Fitting a Helical Minibinder to a DUF402 Protein

A lone tryptophan sits among the valines, acidic side chains and other residues of a largely helical site on the target, a bacterial DUF402 domain-containing protein. Facing it is a 72-residue minibinder. Every structure and outcome described here is computed, and none comes from a binding measurement.

Target sequence: MSEPGRVAIHYRRPPDRLRVYDQRVVLEREDVIVTLSEPVELRHPMTLDETVMLEQDSIVVWFTFPGLWHDIGRFHRADGTFSGLYANILTPVRIDGRRWDTTDLYLDVWWPPGAPIRVLDEDELEDALAAGHIDEARASRAREEAVRIVDLAVDGRWPPPVVKEWTLARALNAVDGSGRGAD

Starting binder sequence: MLDSKEFKKLLEKNRKNSREMWHLYIDFRIIYRMGLRNGELSDEEAEEILEVFAEKFKEIAKELEEKKKKKK

The binder's second helix lies across the site, with its first helix and the connecting loop alongside. Residues numbered up to 72 are the binder's, and those above 100 are the target's. Each round edits the current lead, initially the starting binder, and is judged against it.

Round 1 tests W22F. The binder's Trp22, in the second helix, rests against target Leu107, Val119, Glu122 and Arg143 and hydrogen-bonds to the Arg143 backbone. If W22F is applied, predicted binding falls sharply. No reliable bound arrangement emerges, so the new contacts are unknown, but phenylalanine is smaller and lacks the indole NH needed for that bond.

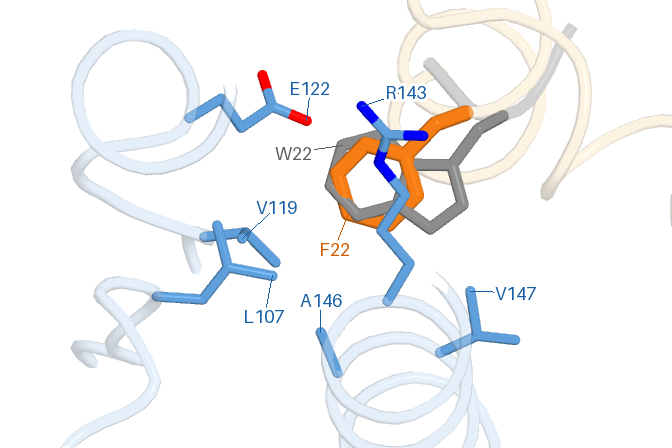
W22F near target Val119, Glu122 and Arg143, with the old side chain gray, the new one orange and target residues blue. Here and below, any dashes link polar atoms that lie close in one sampled model; only those that persist from model to model count as bonds in the text.

Round 2 tests E12R in the first helix, where Glu12 lies near the similarly charged target Asp151. Engineered into the binder, E12R tightens predicted binding. Arg12 forms a salt bridge with Asp151, probably turning a repulsion into an attraction. This design becomes the current lead.

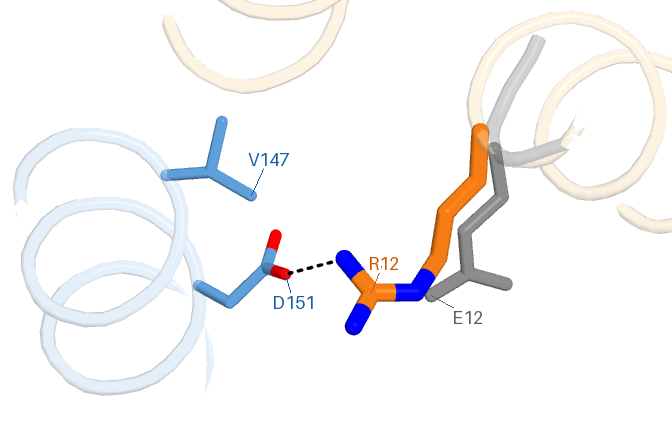
E12R beside target Val147 and Asp151.

Round 3 tests K16Q+W22F+H23S. Loop residue Lys16 touches target Glu144, Trp22 holds its backbone bond to Arg143, and neighboring His23 hydrogen-bonds to Glu122. What happens to predicted binding is that it goes down. Gln16 bonds to Ser140 and Glu144, while Phe22 packs among Val119, Glu122, Arg143, Ala146 and Val147 without a hydrogen bond, and Ser23 has no lasting contact. The losses at positions 22 and 23 plausibly outweigh the new bonds.

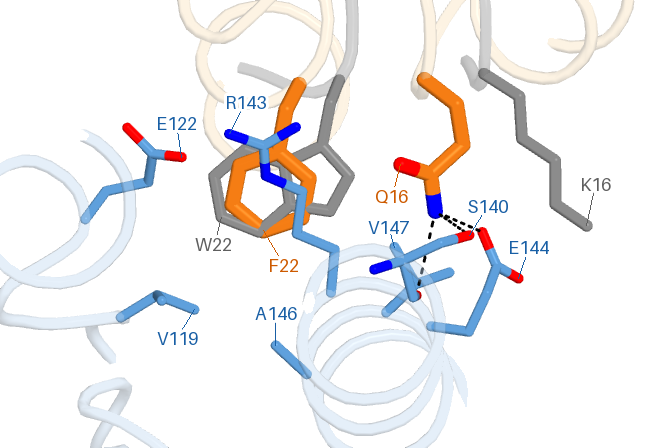
W22F and K16Q with target Glu122, Ser140, Arg143 and Glu144.

Round 4 tests K16Q alone, again replacing the lysine that leans on target Glu144. In the model, this edit seems not to matter for binding. Gln16 keeps the packing and adds a hydrogen bond to Glu144, perhaps just offsetting the loss of positive charge near an acid. The lead is unchanged.

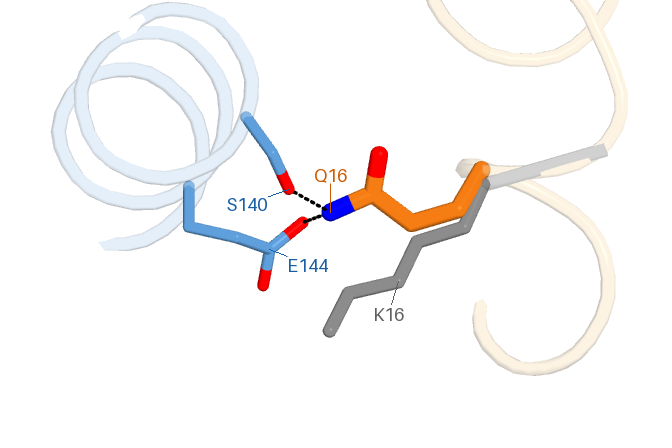
K16Q next to target Ser140 and Glu144.

Round 5 tests K16Q+N17K+R29K. Lys16 touches target Glu144, loop residue Asn17 has no steady partner, and Arg29 in the second helix forms salt bridges with Asp151 and Asp155 while touching Val154. If these edits are applied, binding is predicted to go up. Gln16 bonds to Glu144 and the Ser140 backbone, and Lys17 makes no stable contact. Lys29 keeps only the Asp151 bridge but packs against Val150, Asp151 and Val154. That fit may help, though no edit can be singled out. All three are carried forward.

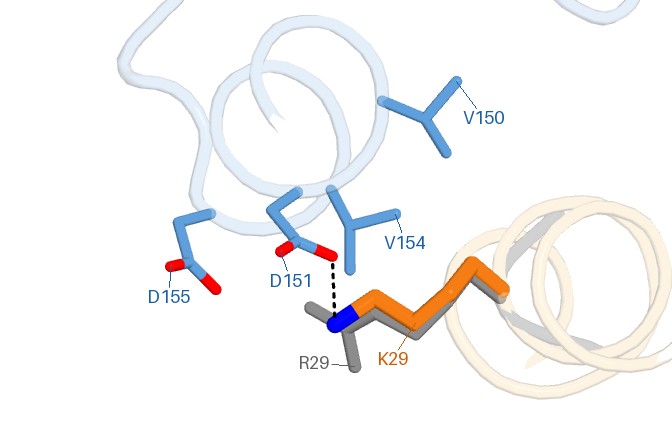
R29K among target Val150, Asp151, Val154 and Asp155.

Round 6 returns to W22F, with Trp22 now against target Val119, Glu122 and Arg143 and still bonded to the Arg143 backbone. Engineered into the current lead, the edit greatly loosens predicted binding. Phe22 touches Glu122, Arg143 and Val147 but gives up Val119 and the hydrogen bond, and binder Arg19 loses a salt bridge to Glu122. An aromatic ring alone is apparently not enough.

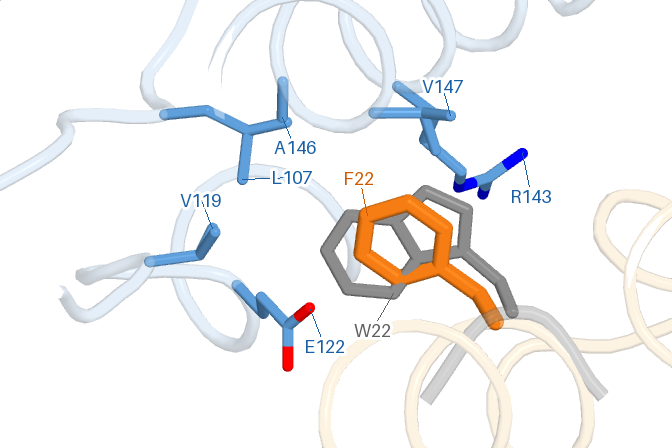
W22F with target Val119, Glu122, Arg143 and Val147.

Round 7 tests R12E+Y25K+R37H. Arg12 pairs with target Asp151. In the second helix, Tyr25 packs against Val147 and Asp151 and hydrogen-bonds to the latter, while Arg37 bonds to the Val154 backbone. What happens to modelled binding is a steep drop. Glu12 and Lys25 find no steady partners, and His37 only grazes Val154. Undoing the edit from round 2 probably contributes, but the blame cannot be divided.

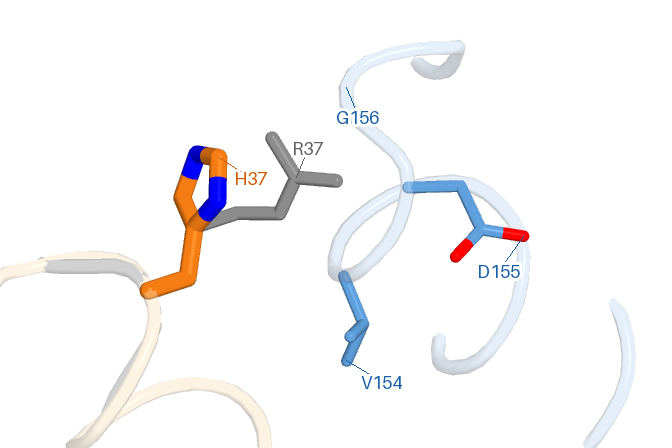
R37H near target Val154, Asp155 and Gly156.

Round 8 tests M34N. Met34, toward the far end of the binder's contact surface, lies against target Trp111, Ala153 and Val154. The edit seems to hurt predicted binding. Asn34 touches only Val154, and a short polar amide is probably a poor substitute for methionine's long, flexible chain on this nonpolar patch.

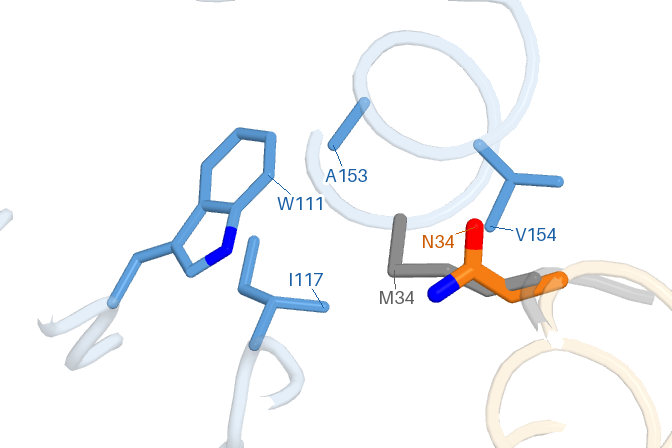
M34N facing target Trp111, Ile117, Ala153 and Val154.

Round 9 tests R15L+H23K+K29R. Arg15 in the first helix pairs with target Glu144 and touches Val147, His23 bonds to Glu122, and Lys29 pairs with Asp151 beside Val150 and Val154. If this set is applied, binding is expected to go down. Leu15 keeps only Val147, and Lys23 makes no steady contact despite its complementary charge. Arg29 regains the Asp155 bridge, which apparently cannot make up for the polar contacts lost elsewhere.

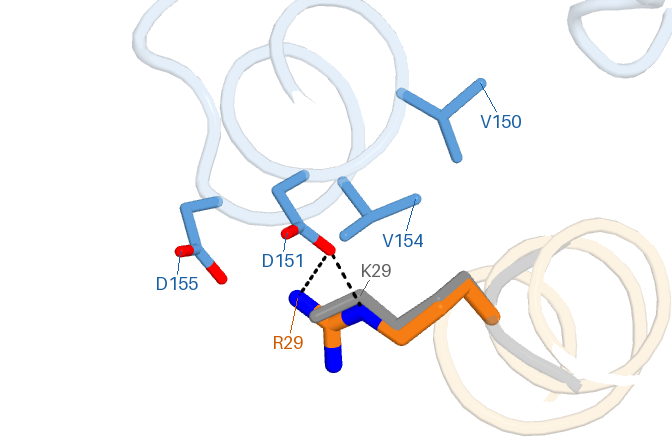
K29R among target Val150, Asp151, Val154 and Asp155.

Round 10 tests R33A+K72Q. Arg33 in the second helix only brushes target Val154, and the binder's terminal Lys72 has no steady contact. Engineered into the current lead, the pair tightens predicted binding. Ala33 packs against Val154, while Gln72 remains uninvolved. A small, helix-favoring residue may suit the valine better than a long charged one, although neither edit is tested alone. Both join the lead.

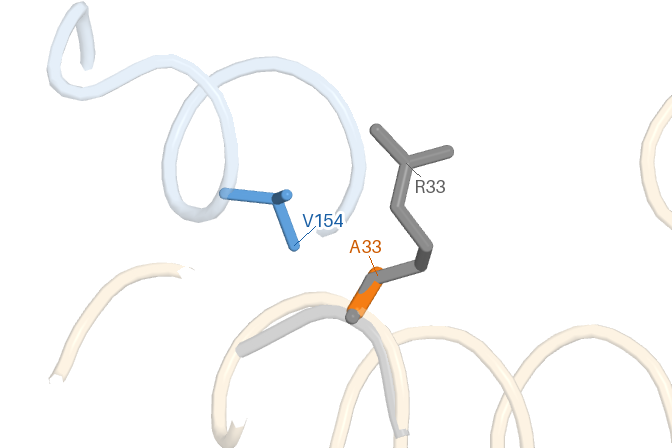
R33A beside target Val154.

Round 11 applies W22F to this lead, where Trp22 still touches target Val119 and Glu122 and bonds to the Arg143 backbone. What happens to computed binding is that it declines. Phe22 again trades Val119 for Val147 and loses the hydrogen bond. Binder Gln16 gains bonds to Ser140 and Arg143, but these seem unable to replace the indole.

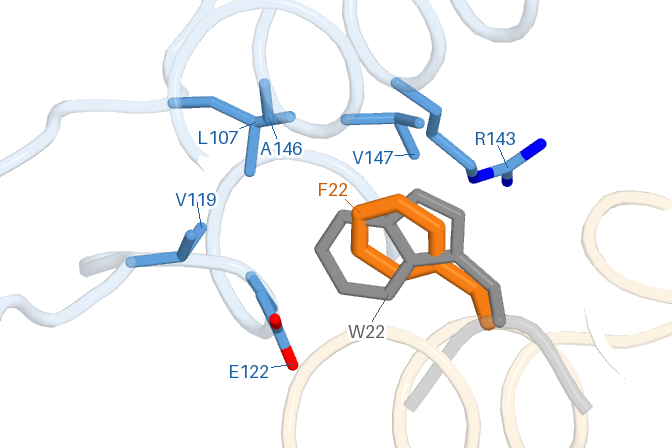
W22F surrounded by target Val119, Glu122, Arg143 and Val147.

Round 12 tests R15F+R19P+M34L. Arg15 pairs with target Glu144. Arg19, early in the second helix, pairs with Glu122 and Glu126, and Met34 touches Trp111, Ile117, Ala153 and Val154. This combination seems to hurt predicted binding severely. Phe15 and Pro19 retain some packing but cannot form salt bridges, and Leu34 reaches only Val154. Losses at both ends of the interface probably add up, and proline may also disturb the helix.

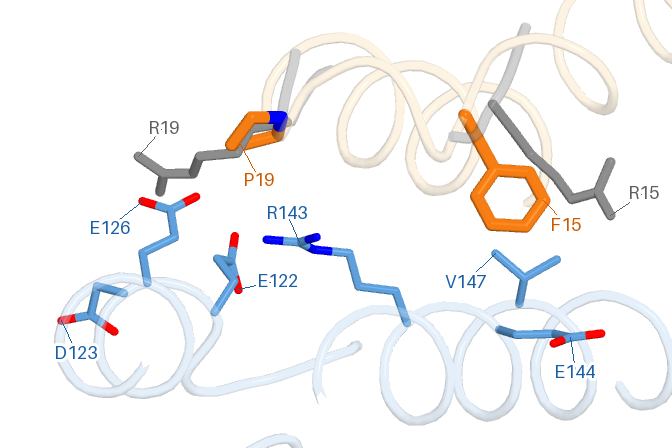
R19P and R15F near target Glu122, Glu126, Glu144 and Val147.

Round 13 tests R12F+A33D. Arg12 forms its salt bridge with target Asp151, and Ala33 sits against Val154. If both edits are applied, predicted binding weakens. Phe12 makes only glancing contact with Val147 and Asp151, while Asp33 still packs against Val154. The missing bridge is one likely cost, and an added negative charge near an acidic helix is another.

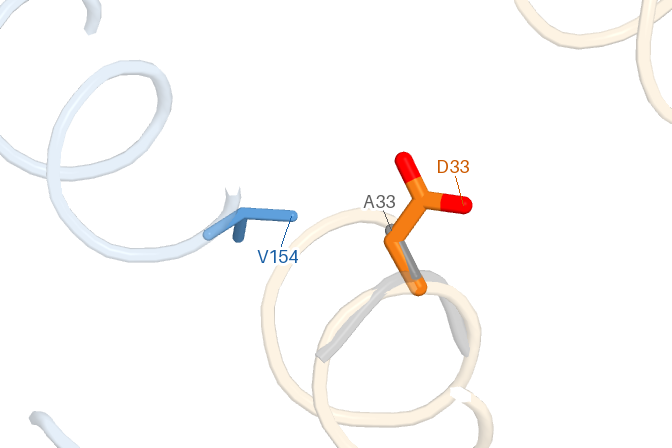
A33D beside target Val154.

Round 14 tests Y25R, replacing the tyrosine that covers target Val147 and bonds to Asp151. Engineered into the current lead, it loosens predicted binding drastically. Arg25 scarcely reaches Val147 and makes no bridge to Asp151, and binder Arg15 and Gln16 lose their bonds to Glu144. Like lysine in round 7, arginine seems unable to reproduce a flat ring with a well-placed hydroxyl.

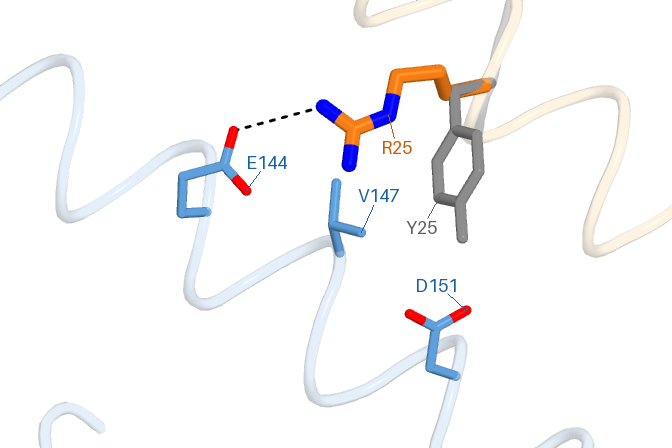
Y25R with target Glu144, Val147 and Asp151.

Round 15 tests L11M in the first helix, where Leu11 has no lasting contact with the target. What happens to predicted binding is that it stays about level. Met11 also stays clear of the target, as might be expected for a conservative swap outside the interface. The edit is not kept.

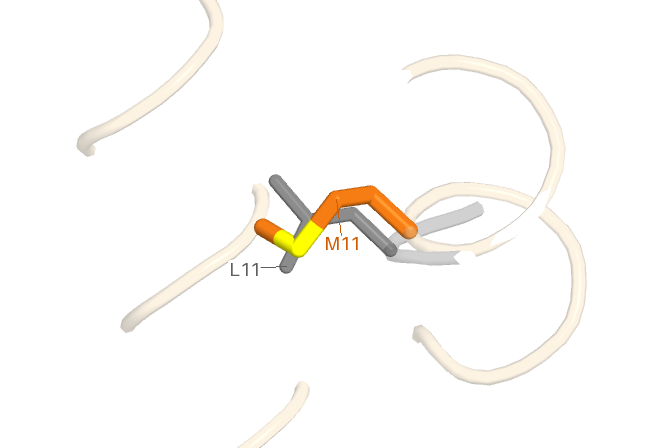
L11M, with no target residue near enough to be drawn.

Round 16 tests Y25K+A33D+M34A. Tyr25 engages target Val147 and Asp151, Ala33 touches Val154, and Met34 covers the patch around Trp111. In the prediction, these edits seem to hurt binding badly. The complex cannot be modelled with confidence, so no new contacts can be described. Removing two large packing side chains while adding an acid is a plausible cause.

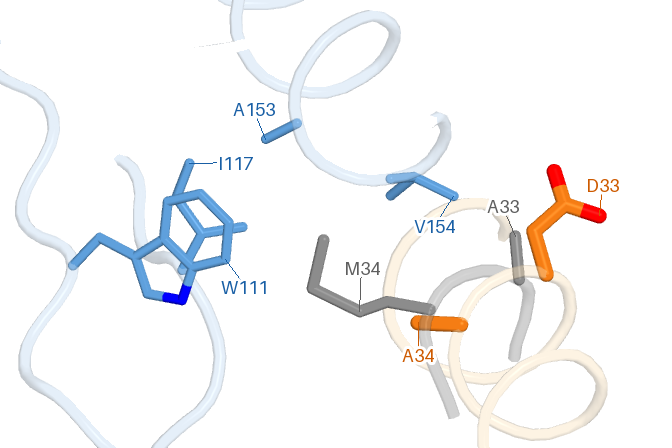
M34A and A33D near target Trp111, Ile117, Ala153 and Val154.

Round 17 tests I31N. Ile31 belongs to the second helix but has no steady contact with the target. If I31N is applied, predicted binding stays roughly flat. Asn31 likewise finds no partner, which probably explains why so different a side chain is tolerated. The lead is retained.

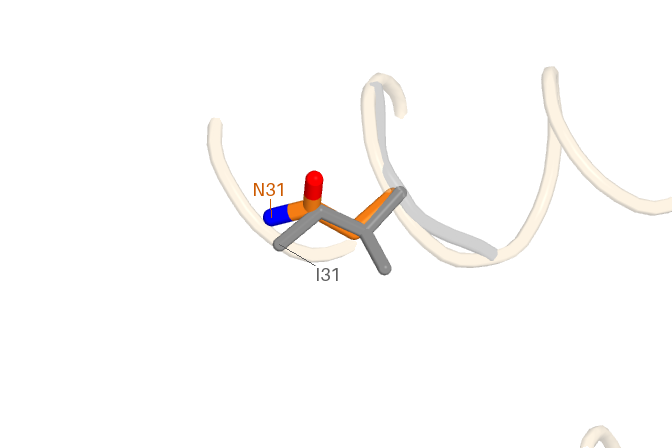
I31N, with no target residue close enough to be shown.

The best design overall is the lead from round 10, carrying E12R+K16Q+N17K+R29K+R33A+K72Q. It is predicted to bind far better than the starting binder, and its interface is modelled with confidence.

Final binder sequence: MLDSKEFKKLLRKNRQKSREMWHLYIDFKIIYAMGLRNGELSDEEAEEILEVFAEKFKEIAKELEEKKKKKQ

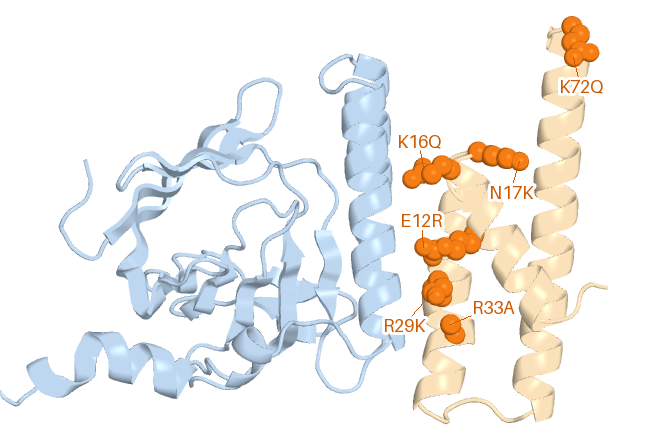
The whole final complex, with the target pale blue, the binder pale orange and side chains that differ from the start as orange spheres.

For this target, the predictions favor a helix whose large side chains both pack and make specific bonds. The clearest cases are binder Trp22, bonded to the target's Arg143 backbone, Tyr25, spanning Val147 and Asp151, and Met34, reaching the nonpolar patch at Trp111. Each fares worse when replaced on its own. Binder Ile26 and Ile30 add hydrophobic contact but are never varied.

Around this core, the predictions favor positive charge facing the target's acids, most directly Arg12 opposite Asp151. The lead also pairs Arg15 with Glu144, Arg19 with Glu122 and Glu126, and Lys29 with Asp151, while His23 bonds to Glu122 and Arg37 to the backbone of Val154 and Asp155. These positions, like the small Ala33, are varied only in combination, so their individual worth is less certain. The predictions argue against phenylalanine at 22, basic residues at 25, shorter side chains at 34, and acidic residues near the target's Asp151.